Side-chain substitutions in a minibinder directed at a bacterial lysozyme

The target is a lysozyme from Pseudomonadota, with the sequence: MASGIRTFGIDVSHWNGKVSWDVVLKPDAPVTVHFAYVKASQLYLGASGHAVHQKDSEFDENWAALKHHGLKRGAYHYCMPEFTAQDMADLFLSVYHPSKGDLLPTLDVEDEYVRAIQAGTKTRSQLVAQIVEFGKILVTATGHQPFLYIRKDIADFLGNPPEFAAFPLWLANYNHPPTPPVPKPWTAYTLWQYSEQGHLAGVPGNCDLDYLNGPPTLLDSFVI

The starting minibinder has the sequence: QLPDFTKLTREDLALLNAVQAGNPAEIEELFDAIARATGGDPRGQAERIERVIKMVRQLAGRSRHHKGFLSMLARVEARLAEVRAEQ

Structure prediction before any mutation:
């Protein structure tokens, strides 16, 4: 069962356009943002059938601004089933340079993992092994297991593998429950993305909204 | 409900990837590829584009990139309207 105390943060990417961090983080803002995640990179198969190595076009600006403001900052990689863990890690670490005090990196696992199994190009075991291997590479690089960002139905579809317990959970659930149902093997979320349609001064259009499952000081348990 | 991708071809998936990544130049390249693959047939093009639109709509409510999916969806819908006008 989640605690009653939750700490507000946000996550952004190039999809949000230019974020005005001085507006977001002004001292008298009506809502205090305690942490932020920013998209670093994604691999995908493009029109030519070749890999596209996408650095998020806003990453450098967002990353530097968060450091400048002294906000707890983390980076995420949008994972794709068609690539090895090493290919994805090589791109991620070429863009994102983790340092002491930054929040743990995040592996973002979405519906493409369902797609690959349905297409018969990957098995459940292959995709679980890919995610686990990516985690191991990031342990070598940062000293810490990354967050796994995932929806419950995707975790269930992958068979609720016990190996996922090694990852602190960043659960996505936008149905606005008082407490989101948590997939096995986890018993609680660490981060909960509870909306993708938030509105926040300084962020153009919709903004992803997150809770940490505890007080702001708990963030210190999830830094490099 | 989990999305059902089983009716998408390789070209449909490439267009879906470009939409999900937010790459407008690659989306335009894929419209050209679809036109070539269908011999310029407006019905054939429309069928492929419609499959992708349906998938994007389903995914938009599930993804942290919801705004981006809707923005790219508008581009794909505009192409569908152009292709239908050629019929």
């Amino acid at each position: 069962m989640a605690s009653g105390i939750r700490t507000f943060g946000i996550d952004v990417s190039h999809w949000n356009g230019k974020v005005s961090w001085d507006v977001v983080l002004k001292p008298d803002a009506p809502v205090t943002v305690h942490f932020a995640y920013v998209k670093a990179s994604q691999l995908y198969l493009g029109a030519s059938g070749h890999a596209v190595h996408q650095k998020d076009s806003e990453f450098d600006e967002n990353w530097a601004a968060l450091k400048h403001h002294g906000l707890k900052r983390g980076a995420y990689h949008y994972c794709m089933p068609e690539f090895t863990a090493q290919d994805m890690a090589d791109l991620f670490l070429s863009v994102y340079h983790p340092s002491k005090g930054d929040l743990l990196p995040t592996l973002d696992v979405e519906d493409e993992y369902v797609r690959a199994i349905q297409a018969g190009t990957k098995t459940r075991s292959q995709l679980v092994a890919q995610i686990v291997e990516f985690g191991k590479i990031l342990v070598t690089a940062t000293g810490h297991q990354p967050f796994l960002y995932i929806r419950k139905d995707i975790a269930d579809f992958l068979g609720n593998p016990p190996e996922f317990a090694a990852f602190p959970l960043w659960l996505a659930n936008y149905n606005h429950p008082p407490t989101p149902p948590v997939p096995k093997p986890w018993t609680a979320y660490t981060l909960w993305q509870y909306s993708e349609q938030g509105h926040l001064a300084g962020v153009p259009g919709n903004c992803d909204l997150d809770y940490l499952n505890g007080p702001p000081t708990l963030l210190d348990s999830f830094v490099i | 409900q989990l999305p059902d991708f089983t009716k998408l071809t390789r070209e449909d998936l490439a267009l879906l990837n470009a939409v999900q990544a937010g790459n407008p130049a690659e989306i335009e390249e894929l419209f050209d590829a679809i036109a070539r693959a269908t011999g310029g047939d407006p019905r054939g093009q429309a069928e492929r584009i419609e499959r992708v639109i349906k998938m994007v709509r389903q995914l938009a409510g599930r993804s942290r990139h919801h705004k981006g999916f809707l923005s790219m969806l508008a581009r794909v819908e505009a192409r569908l309207a152009e292709v239908r006008a050629e019929q």

All structures and binding effects described here are computed rather than measured, and they could be mistaken.

After P3N, the binder is predicted to show a large loss in affinity relative to the starting design, which remains the template. Its loop residue Pro3 rests against target Asp111 and makes a backbone hydrogen bond to target Gln118. The variant cannot be placed reliably on the target, perhaps because the rigid proline ring helps to shape this loop.

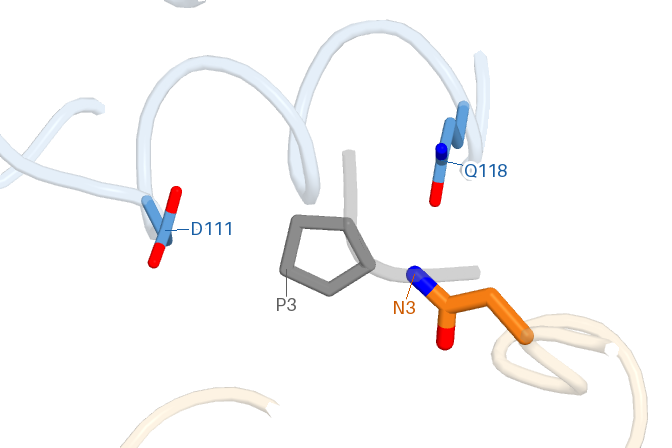
P3N laid onto the earlier design's pose, with the old side chain gray, the new one orange and target Asp111 and Gln118 blue. Here and below, any dashes link polar atoms that lie close in one sampled model; the text follows the consensus of the predictions, so the two can differ.

The F5H variant, modelled with the target, is seemingly a far weaker binder. In the same loop, Phe5 lies against target Asp111 and Arg115, its backbone bonded to target Gln118. Histidine yields no dependable binding arrangement, suggesting that a smaller, more polar ring suits this surface poorly.

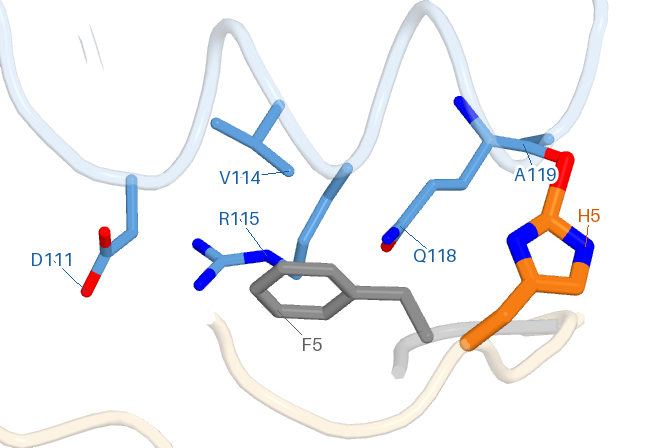
F5H beside target Asp111, Val114, Arg115 and Gln118.

The F69A variant looks like an improvement in the predictions and becomes the template. Phe69, in the binder's fourth helix, has no lasting target contact, while alanine just grazes target Trp15. Binder Ser63 and His66 gain hydrogen bonds to target Glu110 and Asp111, respectively. Binder Arg64 gives up salt bridges to target Asp11 and Asp108 and contact with Tyr149, bonding instead to the target's Trp15 backbone. Removing the bulky ring may let this segment settle differently.

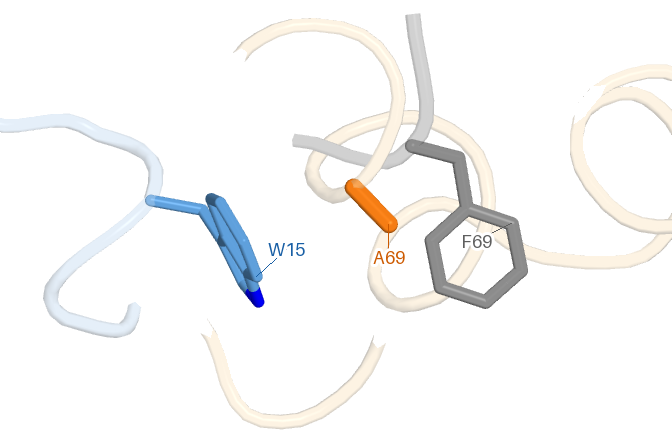
F69A beside target Trp15.

The R62D substitution is expected to loosen the binder's hold greatly. Arg62, in the third helix, forms salt bridges with target Asp111 and Asp153. It also lies against target Arg151, despite their like charges, and bonds to it through the backbone. Aspartate keeps none of these contacts, plausibly because the two target carboxylates repel it.

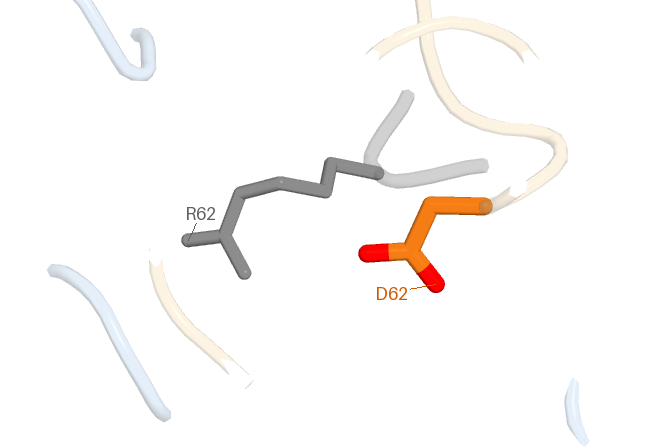
R62D, with the old binder laid onto the new pose and no target residue near enough to draw.

With F5H, now on the template carrying Ala69, predicted affinity goes down. Histidine retains contact with target Arg115 and the backbone bond to target Gln118, even adding another bond to that residue, but no longer reaches target Asp111. The extra polar interaction apparently does not repay the loss of phenylalanine's broader coverage.

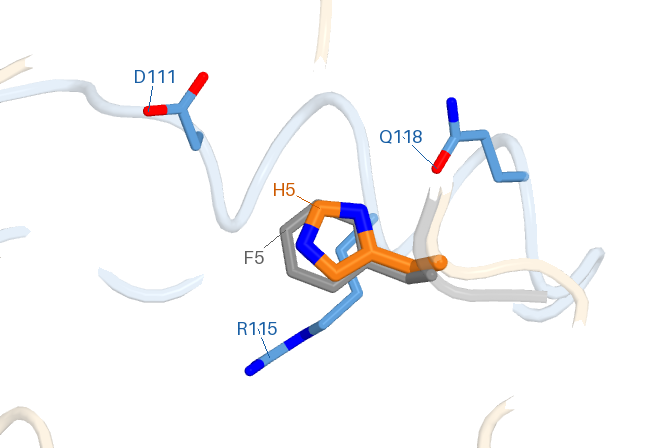
F5H beside target Asp111, Arg115 and Gln118.

The P3V variant is predicted to be a weaker binder than the template. Valine preserves the backbone bond to target Gln118 but loses contact with target Asp111, to which binder His66 also ceases to bond. A nonpolar side chain of similar size thus seems insufficient, pointing to a role for proline's ring.

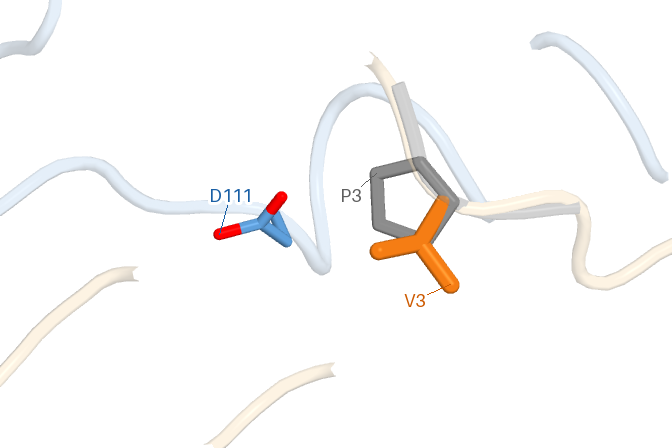
P3V beside target Asp111.

After R62Y, the binder is expected to show a large loss in affinity. Tyrosine still lies against target Arg151, but the salt bridges to target Asp111 and Asp153 disappear. An aromatic ring can pair well with arginine, yet here that seems a poor exchange for charge complementarity.

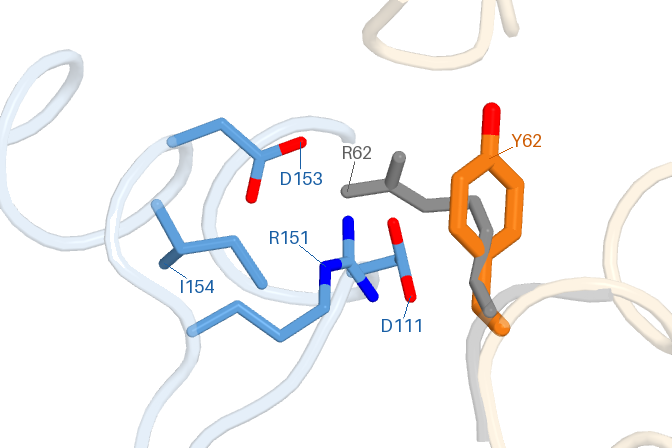
R62Y among target Asp111, Arg151, Asp153 and Ile154.

Modelled in the complex, the F5Y variant seems no different as a binder, and the template keeps Phe5. Tyrosine reproduces the contacts with target Asp111, Arg115 and Gln118. Set beside histidine, this suggests that the six-membered ring matters and the hydroxyl adds little.

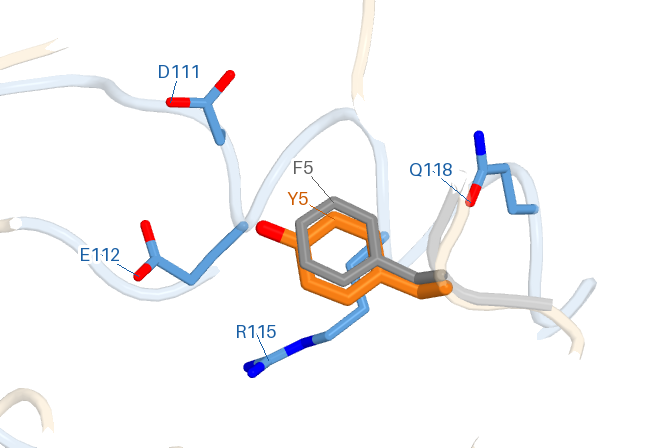
F5Y beside target Asp111, Glu112, Arg115 and Gln118.

The R62W variant looks like a long step backward in predicted binding. Tryptophan maintains the contact and backbone bond with target Arg151 but forms neither salt bridge, and binder Arg64 loses its bond to target Trp15. Bulk appears unable to stand in for positive charge.

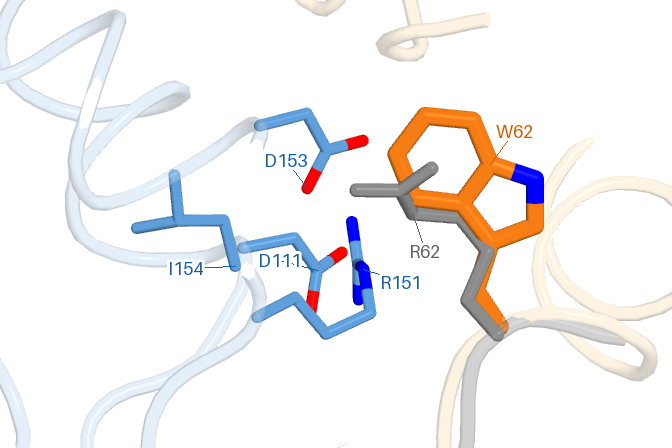
R62W among target Asp111, Arg151, Asp153 and Ile154.

The S63V substitution makes the computed hold on the target much looser. Ser63, in the loop between the third and fourth helices, hydrogen-bonds to target Glu110. Valine has no hydroxyl and only brushes that residue and its surroundings. The bonds from binder Arg64 to target Trp15 and binder His66 to target Asp111 also vanish, so the branched side chain may displace the adjoining segment.

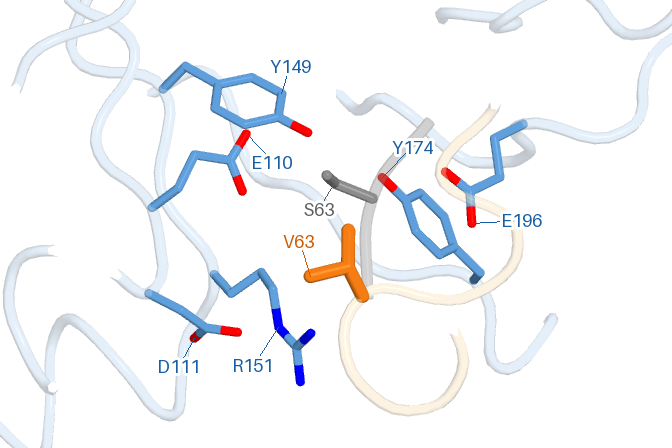
S63V among target Glu110, Asp111, Arg151 and Tyr174.

With E29Q, predicted affinity stays flat, and the substitution is not retained. Glu29, in the second helix, touches target Ala47, whereas glutamine has no persistent partner. Neither the charge nor this contact seems to contribute much.

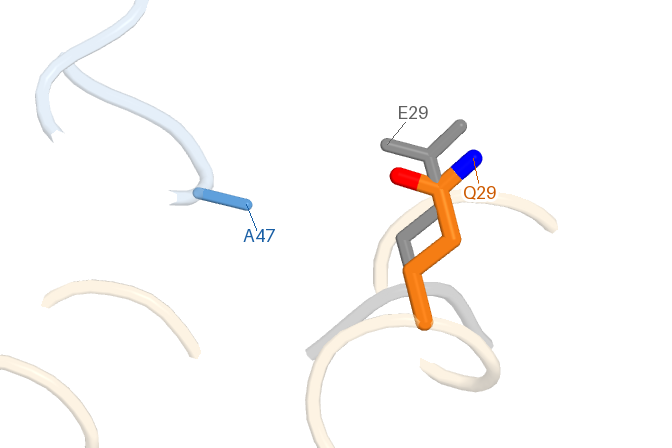
E29Q beside target Ala47.

The N17W variant is predicted to bind about as well as the template, which stays unchanged. Asn17, in the first helix, hydrogen-bonds to target Arg115. Tryptophan instead spreads across target Tyr44, Leu45, Met80, Glu82 and Arg115, while binder His66 loses its bond to target Asp111. The added surface and the lost hydrogen bonds may roughly cancel.

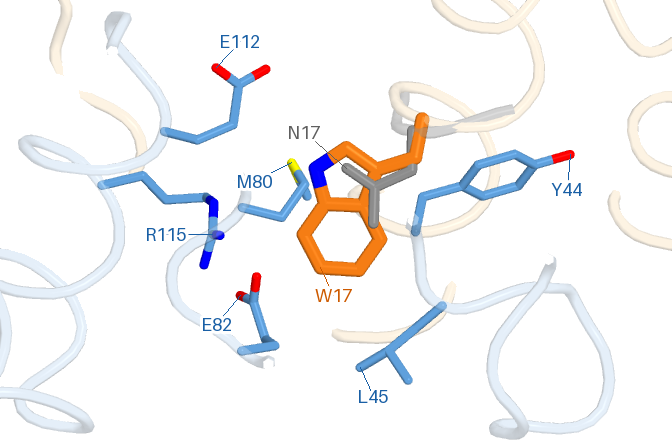
N17W among target Tyr44, Leu45, Met80, Glu82 and Arg115.

After R62L, the binder is predicted to show a steep loss in affinity. Leucine keeps only the contact with target Arg151. It can mimic arginine's hydrocarbon stem, but offers nothing to the charges of target Asp111 and Asp153, which probably explains the decline.

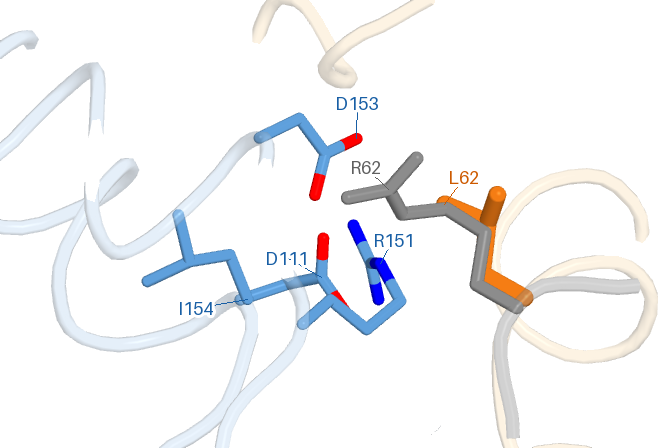
R62L among target Asp111, Arg151, Asp153 and Ile154.

The R62K variant, as modelled, is seemingly a far weaker binder. Although positive, lysine forms neither salt bridge and remains near the like charge of target Arg151. Charge alone therefore appears inadequate. The replacements at this position together suggest a need for arginine's longer reach and broad guanidinium group, which can engage both aspartates at once.

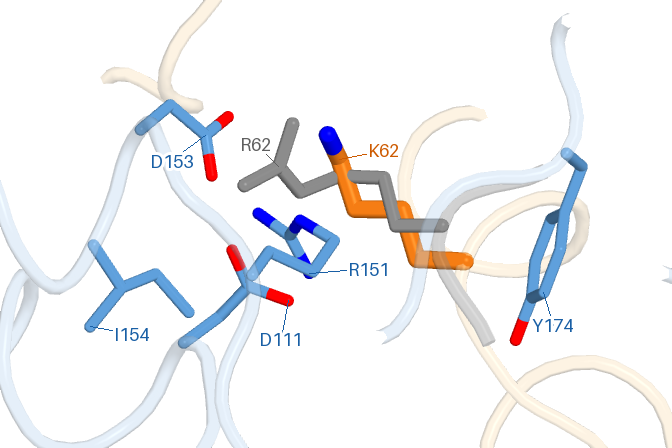
R62K among target Asp111, Arg151, Asp153 and Tyr174.

The L13V variant looks like an improvement in computed binding and becomes the template. Leucine and valine at this first-helix position both rest against target Arg115, and no contact changes elsewhere. The contacts do not explain the gain.

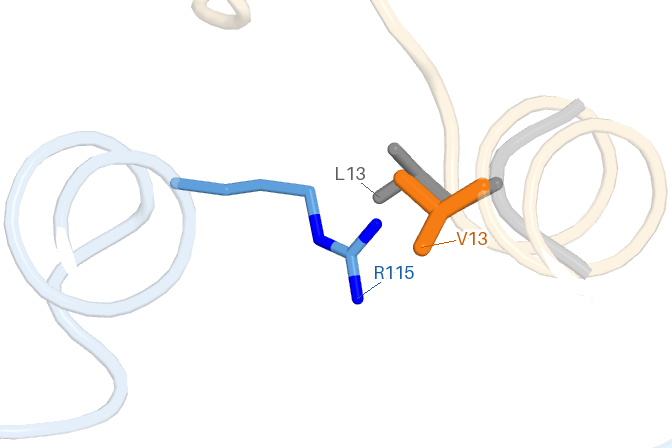
L13V beside target Arg115.

The L30A substitution is expected to tighten the binder's hold, and it is carried forward. Leu30, in the second helix, sits against target Ala47, which alanine scarcely reaches. Binder Ala14 now meets that residue as binder Glu29 leaves it, and binder Glu26 shifts from target Gly46 to Val52. The smaller side chain may let this part of the target sit more comfortably against the first two helices.

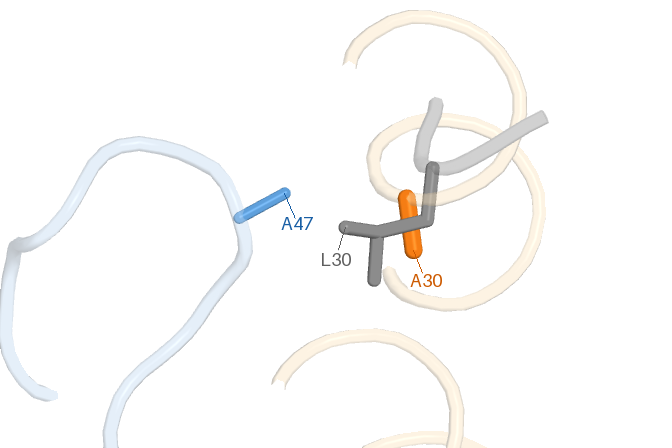
L30A beside target Ala47.

With A74P, computed affinity is level, and the template keeps alanine. Neither residue at this fourth-helix position makes steady contact with the target. Binder Arg64 gains a backbone bond to target Tyr174 and a salt bridge to target Asp208 but loses its packing against target Asn206, while binder His65 parts from target Trp15. Proline often distorts helices, but these shifts appear to balance.

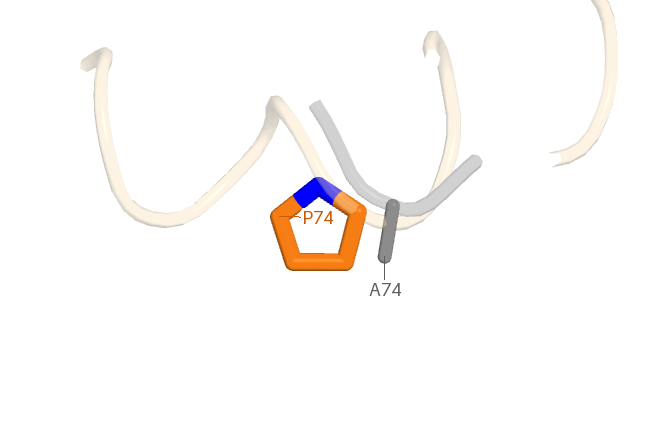
A74P, with no target residue near enough to draw.

The D41S variant is predicted to be no different from the template in binding and is not retained. Neither side chain engages the target from this binder loop, and a new contact between binder Arg64 and target Glu196 brings no evident benefit.

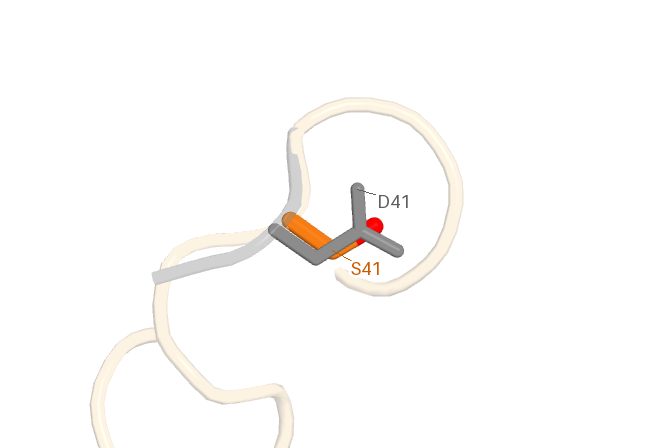
D41S, with no target residue near enough to draw.

The best design overall combines F69A, L13V and L30A. It has a confidently modelled interface and is predicted to bind far better than the starting design.

Its sequence is: QLPDFTKLTREDVALLNAVQAGNPAEIEEAFDAIARATGGDPRGQAERIERVIKMVRQLAGRSRHHKGALSMLARVEARLAEVRAEQ

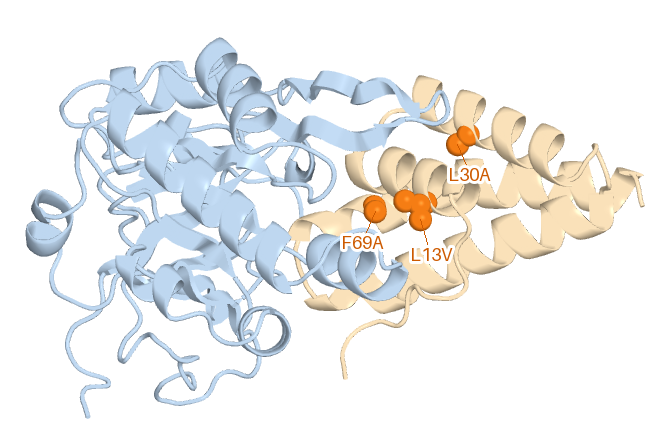
The final complex, with the target pale blue, the binder pale orange and the side chains that differ from the start as orange spheres.

The predictions favor a binder that meets the target's acidic patch with precisely placed polar groups: arginine at position 62 to bridge target Asp111 and Asp153, and serine at 63 to bond with target Glu110. They also favor proline at 3 and phenylalanine or tyrosine at 5, holding the N-terminal loop against target Asp111, Arg115 and Gln118. Binder residues 64 to 67 extend the interface to target Trp15, Tyr76 and Glu196, although their own preferences are untested.

Smaller side chains are favored elsewhere on the binder, namely valine at 13 and alanine at 30 and 69, while the substitutions at 17, 29, 41 and 74 make little predicted difference. The changes to avoid, on this computed evidence, are replacing Arg62, even with lysine, exchanging Ser63 for valine, removing the Pro3 ring and putting histidine at position 5.